Tuning a minibinder against acyl carrier protein

The target is an acyl carrier protein from Gammaproteobacteria, one of a family of small, acidic proteins that ferry growing acyl chains between enzymes. The site is mostly helical, with a hydrophobic patch bordered by a run of aspartates.

Target sequence: MTEQEEKILSQIREILVELFELDEEAIVPEAKLYEDLDIDSIDAVDLLIDLKKTIDVDISSEKFNEVRTVQDVITAFAELSAEAK

Starting binder, 79 residues long: PNREGMTLRERVLARVAIMQEKFLRVYRKILPMLGRPGESTDGIRRMFAEAARNLRSDADVDAFQKQFQQMLLDLLARA

This is the structural model for those sequences.
Amino acid sequence: MTEQEEKILSQIREILVELFELDEEAIVPEAKLYEDLDIDSIDAVDLLIDLKKTIDVDISSEKFNEVRTVQDVITAFAELSAEAK
Amino acid sequence: PNREGMTLRERVLARVAIMQEKFLRVYRKILPMLGRPGESTDGIRRMFAEAARNLRSDADVDAFQKQFQQMLLDLLARA
Repeated sequence: MTEQEEKILSQIREILVELFELDEEAIVPEAKLYEDLDIDSIDAVDLLIDLKKTIDVDISSEKFNEVRTVQDVITAFAELSAEAK
Repeated sequence: PNREGMTLRERVLARVAIMQEKFLRVYRKILPMLGRPGESTDGIRRMFAEAARNLRSDADVDAFQKQFQQMLLDLLARA
């Protein structure tokens, strides 16, 4: 995992703990947002809002609809950050 | 939810109610980002009331939830 991806994971972890009071230990790259963390599709938009404010990139609805795991979110935002440069 | 005491109808209605509260919370976060703070939510509440009358299965609720997620994503993309 790159340094950039590690920073994004840390930001996701902080947001999920704050929004949903999740156990930090459960927030791992392989965790499935809905099945493992009980984050449904509307909750996921709440996460997206906070990530967008922190990372300052735009993600398309099509790309965001494809994410299923924490790693998927990390990958999506890392790619978008790289493209913005 | 109580599996033994909850009908399909009651479960669908509970899911719609929970979804409405989550949707309104997120929608109200997005409205200021669009320069529209204080915009009425009456139209949204009406849509959820209509959904509560018409949705009949868990699959119907799943499809409705995805439609409303897409609406929020479209709004956020304009912010």

The binder meets this site with its first and third helices. Helix 1 presents lysines and an arginine to the target's Asp40, Asp43 and Asp46, while side chains from the two helices together cover the target's Ile42, Val45, Leu48 and Ile49. Each candidate below is made from the baseline, meaning the best design so far, and is compared with it. All the structures, and every gain, loss or tie, are computational estimates rather than measurements.

1. V26T is a probable impairment to binding. The binder's Val26, in helix 1, rests against the target's Val45 and Asp46. Threonine keeps only Val45, and the binder's Gln69 loses its hydrogen bond to the backbone of the target's Ser41. Threonine is nearly valine's shape, with a hydroxyl replacing a methyl, so this spot seems to prefer a nonpolar side chain.

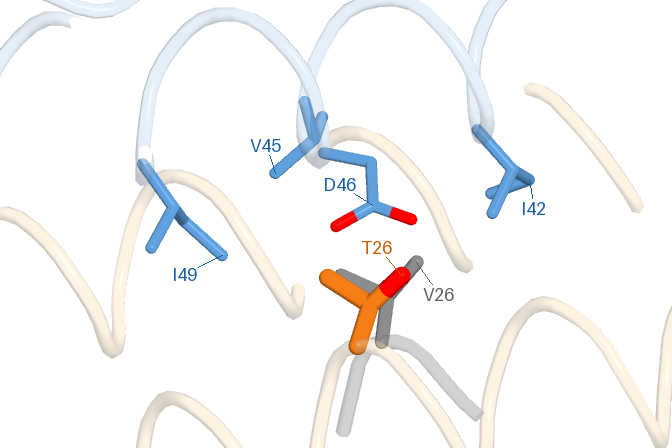
V26T, with the old side chain in gray, the new one in orange, and the target's Ile42, Val45, Asp46 and Ile49 in blue. Here and below, any dashes link polar atoms that lie close in one sampled model; only those that persist from model to model count as bonds in the text.

2. K22Y is predicted to weaken binding sharply. Lys22, in the binder's helix 1, forms salt bridges with the target's Asp40 and Asp43. The tyrosine cannot be placed reliably, so its contacts are unknown, but removing a positive charge from between these carboxylates is the likely cost.

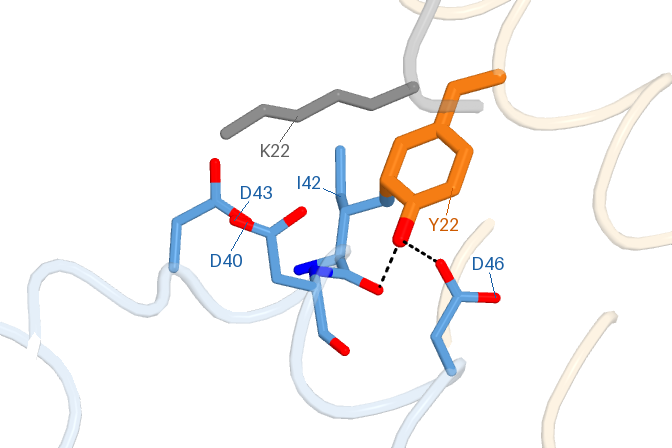
K22Y beside the target's Asp40, Ile42, Asp43 and Asp46.

3. Variant V26L gives a predicted loss of affinity. Leucine keeps valine's contacts with the target's Val45 and Asp46 and adds Ile42 and Ile49. However, the binder's Lys22 no longer packs against the target's Asp43, and Arg25 loses its salt bridge to that residue. The extra bulk may nudge helix 1, disturbing the charged pairs nearby.

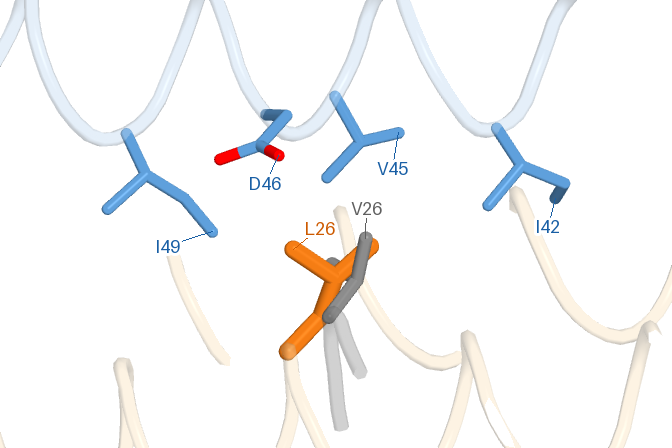
V26L among the target's Ile42, Val45, Asp46 and Ile49.

4. Following L72Y, the binder is expected to bind more weakly. Leu72, in helix 3, lies against the target's Val45, whereas tyrosine finds no lasting partner. The binder's Val26 and Leu73 also lose touch with Val45, which suggests that the large, polar-tipped ring disrupts the whole cluster around it.

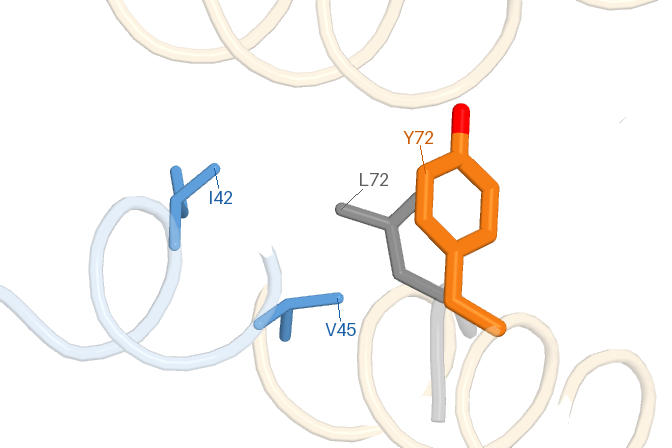
L72Y with the target's Ile42 and Val45.

5. K22F is a probable impairment, and a large one. Phenylalanine lies across the target's Ile42, Asp43, Val45 and Asp46, but cannot replace lysine's salt bridges to Asp40 and Asp43. Both aromatic replacements fare badly, so charge appears to matter more at binder position 22 than surface covered.

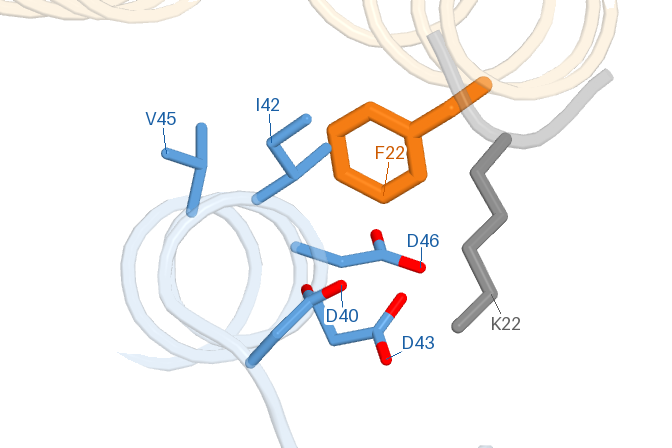
K22F with the target's Asp40, Ile42, Asp43, Val45 and Asp46.

6. The modelled effect of L72I is to weaken binding. Isoleucine touches the target's Val45 as leucine does, yet the binder's Val26 slips from Val45 toward Ile49, and its Gln65 loses a hydrogen bond to the target's Asp40. Branching closer to the backbone may change how both helices sit, even at the same side-chain volume.

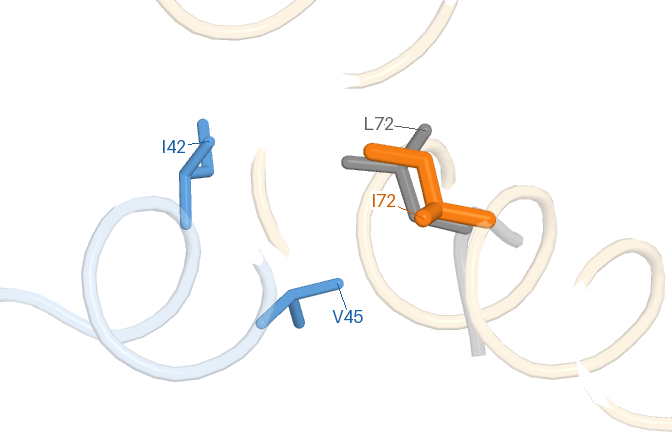
L72I next to the target's Ile42 and Val45.

7. Variant R3F brings a predicted gain in affinity. Position 3 lies in a loop near the binder's N-terminus, where neither arginine nor phenylalanine makes sustained contact with the target. The contacts do not explain this result. R3F joins the baseline.

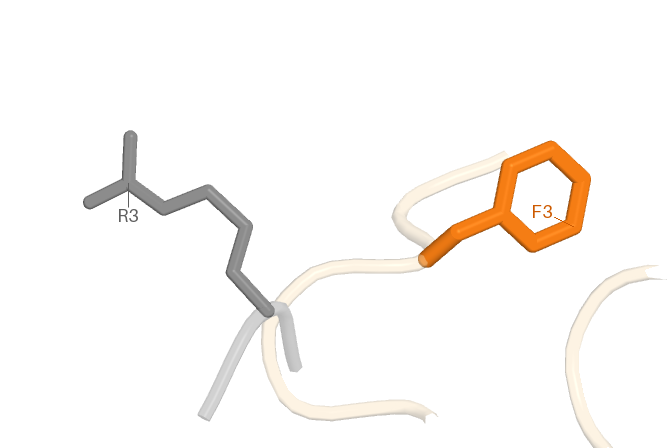
R3F, with the old binder laid onto the new pose and no target residue near enough to draw.

8. With V26I, the binder is predicted to hold the target more weakly. Isoleucine keeps the target's Asp46 and reaches Ile42, but gives up valine's contact with Val45. The binder's Gln69 also trades its hydrogen bond to the target's Ser41 backbone for one to Asn65. Together with threonine and leucine, this points to a nonpolar space sized for valine.

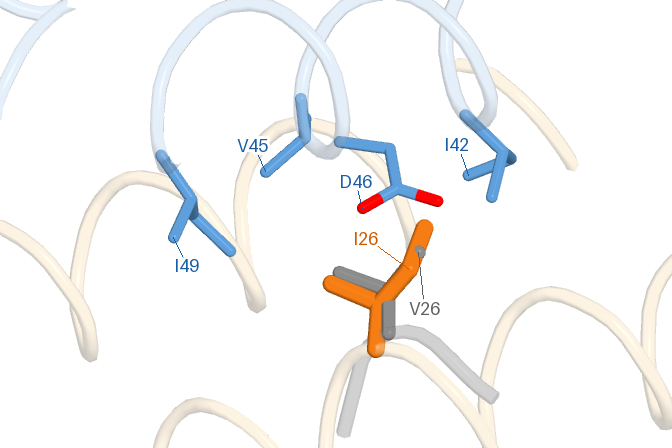
V26I among the target's Ile42, Val45, Asp46 and Ile49.

9. R25K is a probable improvement. Arg25, in the binder's helix 1, forms salt bridges with the target's Asp43 and Asp46, while lysine pairs with Asp46 alone. The binder's Gln70 also loses a hydrogen bond to the target's Ser61. These losses do not account for a gain, though lysine's smaller charged tip may fit more easily. R25K is carried forward with R3F.

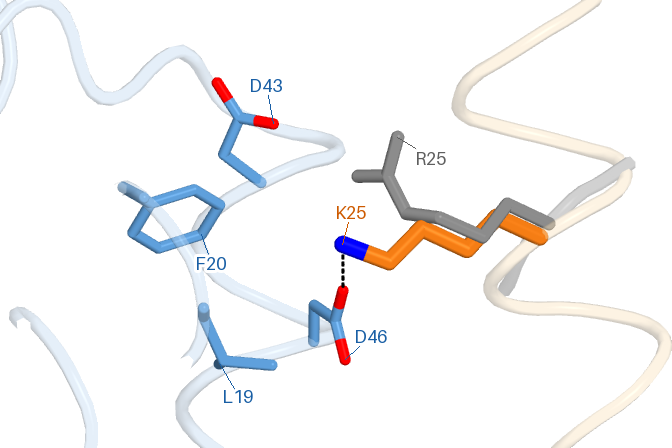
R25K with the target's Leu19, Phe20, Asp43 and Asp46.

10. F68Q is computed to strengthen binding. Phe68, in the binder's helix 3, has no stable contact with the target, and glutamine only grazes the target's Ile42. A polar side chain may suit the rim of the interface better than a bulky ring, but the contacts offer little evidence. The baseline becomes R3F/R25K/F68Q.

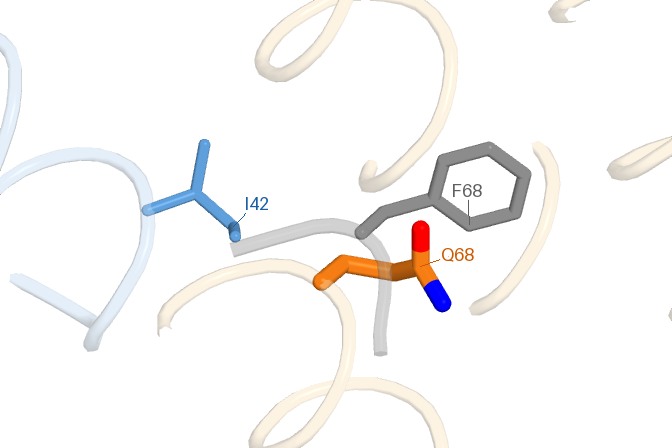
F68Q near the target's Ile42.

11. Variant Q69V leaves predicted affinity about level. The binder's Gln69, in helix 3, leans on the target's Ser41 and hydrogen-bonds to its backbone. Valine gives up that bond but nestles against Ser41, Ile42 and Phe64, while the binder's Met33 comes away from the target's Lys52 and Lys53. Gains and losses seem to cancel, and the baseline keeps glutamine.

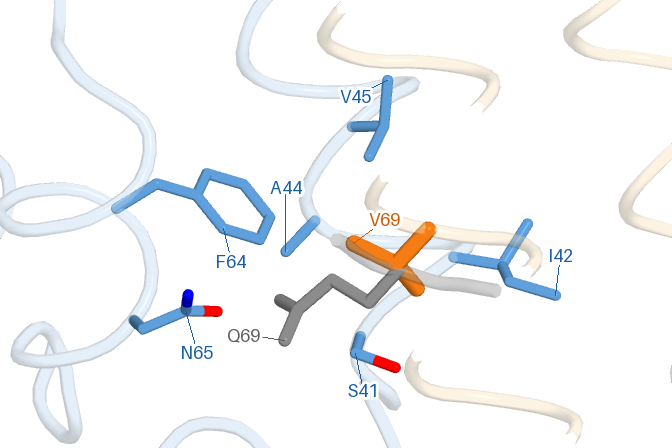
Q69V with target residues including Ser41, Ile42 and Phe64.

12. Following F23V, the binder is expected to bind about as strongly as before. Phe23, in helix 1, just brushes the target's Ile42. Valine makes fuller contact with it, and the binder's Met33 picks up the target's Ile49. The added packing apparently counts for little, and the mutation is not kept.

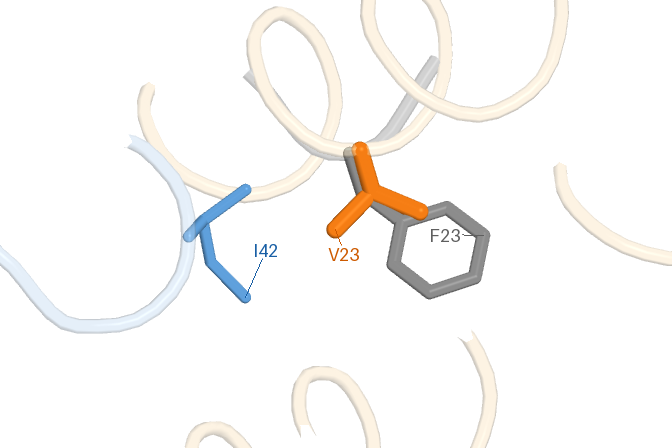
F23V near the target's Ile42.

13. Q69T is probably a wash. Threonine replaces glutamine's bond to the target's Ser41 backbone with its own hydrogen bond to that serine, and also reaches Phe64. Elsewhere, the binder's Met19 gains contact with the target's Ile42, while its Met33 and Leu72 lose packing. This looks like another even trade, and Gln69 stays.

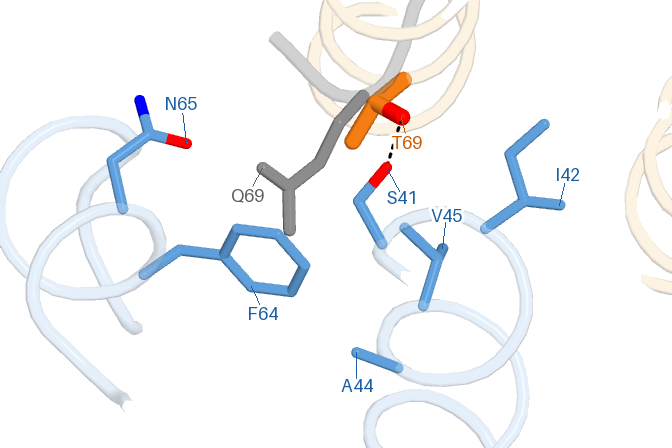
Q69T with target residues including Ser41, Val45 and Phe64.

14. The predicted effect of I30V is to weaken binding. Ile30, in the binder's helix 1, sits against the target's Ile49, which the shorter valine scarcely reaches. The binder's Lys29 also loses Ile49, and its Met33 leaves the target's Lys52 and Lys53. One missing carbon seems enough to loosen this end of the helix from the target.

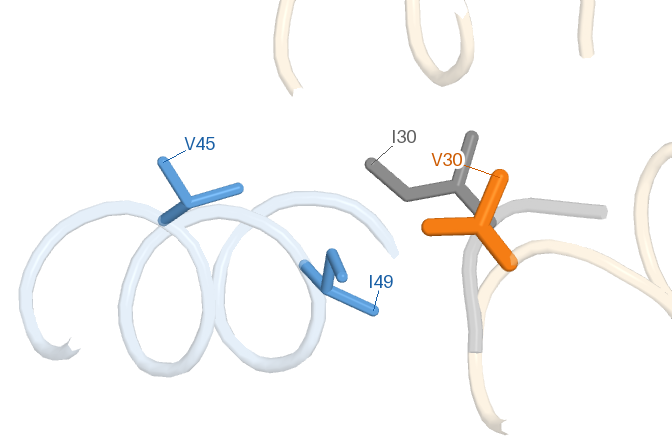
I30V with the target's Val45 and Ile49.

15. Variant L73F shows a loss in computed affinity. Leu73, in the binder's helix 3, fits among the target's Val45, Ser61, Phe64 and Asn65. Phenylalanine exchanges Asn65 for Leu48, and the binder's neighboring Asp74 loses its hydrogen bond to the target's Ser61. The ring is probably too bulky to sit here without shifting its surroundings.

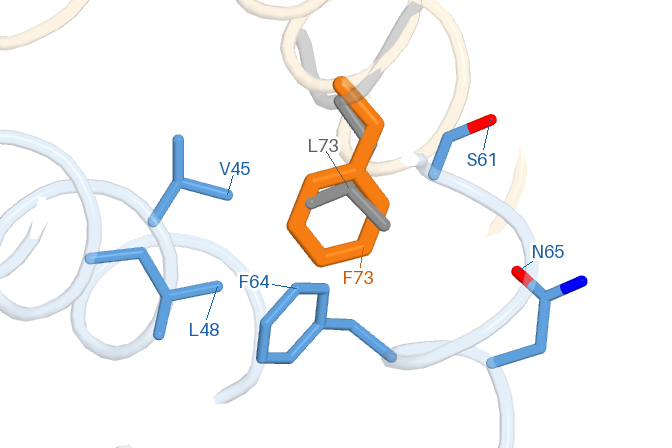
L73F among the target's Val45, Leu48, Ser61, Phe64 and Asn65.

16. After Q68N, the binder is predicted to bind much as before. Asparagine, like glutamine, only skims the target's Ile42. The length of the amide side chain seems unimportant at this peripheral spot, and the baseline keeps Gln68.

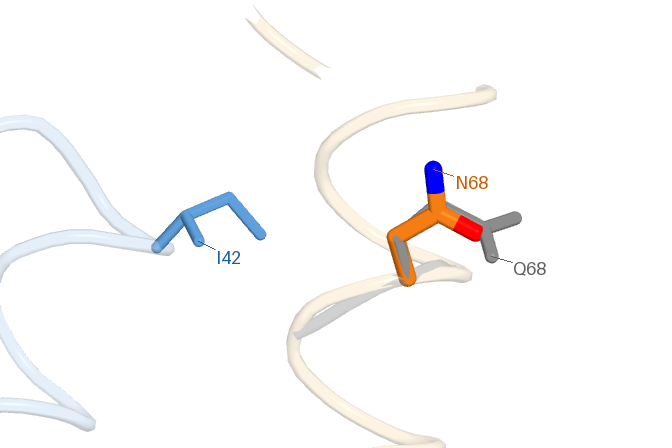
Q68N beside the target's Ile42.

17. Q69Y is a probable wash. Tyrosine still touches the target's Ser41, adds Val45, and hydrogen-bonds to the backbone of Phe64 instead of Ser41. Meanwhile, the binder's Leu73 loses contact with the target's Val45 and Asn65, which may offset what the ring adds. The baseline is unchanged.

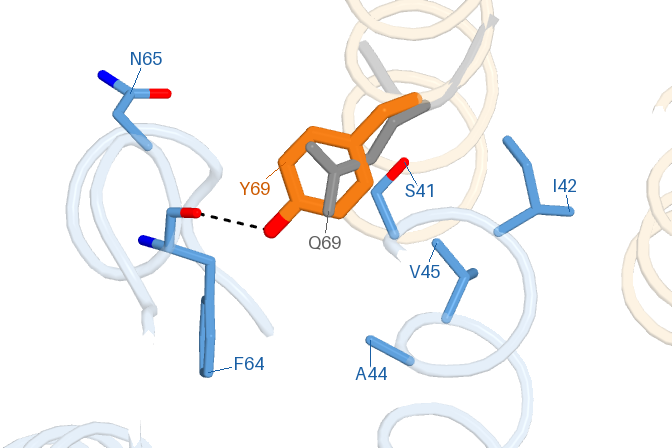
Q69Y with target residues including Ser41, Val45, Phe64 and Asn65.

The best design in the series is R3F/R25K/F68Q. It is predicted to bind far better than the starting binder, and its interface is modelled with confidence.

Final sequence: PNFEGMTLRERVLARVAIMQEKFLKVYRKILPMLGRPGESTDGIRRMFAEAARNLRSDADVDAFQKQQQQMLLDLLARA

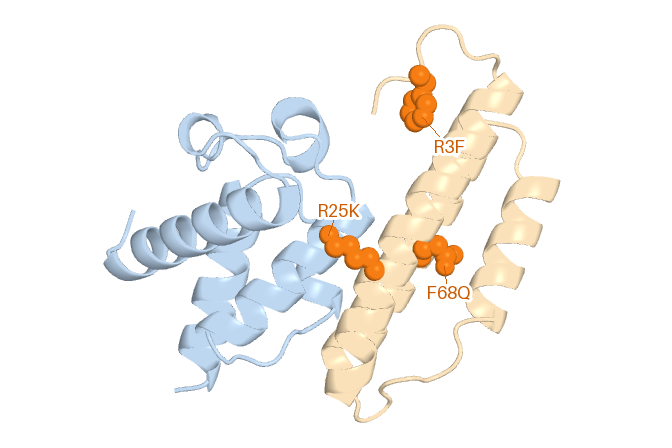
The whole final complex, with the target in pale blue, the binder in pale orange, and the side chains changed by R3F/R25K/F68Q as orange spheres.

What this target wants, according to the predictions, begins with positive charge along helix 1. The binder's Lys22 pairs with the target's Asp40 and Asp43, and replacing it with an aromatic causes the largest predicted losses. The binder's Lys25, favored over arginine, pairs with the target's Asp46, and its Lys29 pairs with Asp46 and Asp50.

Over the hydrophobic patch, the predictions favor closely fitted aliphatic side chains: the binder's Val26, Leu72 and Leu73 around the target's Val45, and its Ile30 against the target's Ile49. The binder's Met33 and Leu76 extend this surface toward the target's Lys52, while its Gln65, Lys66 and Asp74 add hydrogen bonds, although none of these is varied here.

The binder's edges allow more freedom. Glutamine, valine, threonine and tyrosine do about equally well at position 69, as do phenylalanine and valine at 23. Position 68 favors a polar amide over phenylalanine, and position 3 favors phenylalanine over arginine for reasons the contacts do not reveal. The changes to avoid are in the center: losing the charge at 22, adding polarity or bulk at 26, shortening 30, moving the branch point at 72, or placing an aromatic ring at 72 or 73. A side chain that touches more of the target can still lower predicted affinity.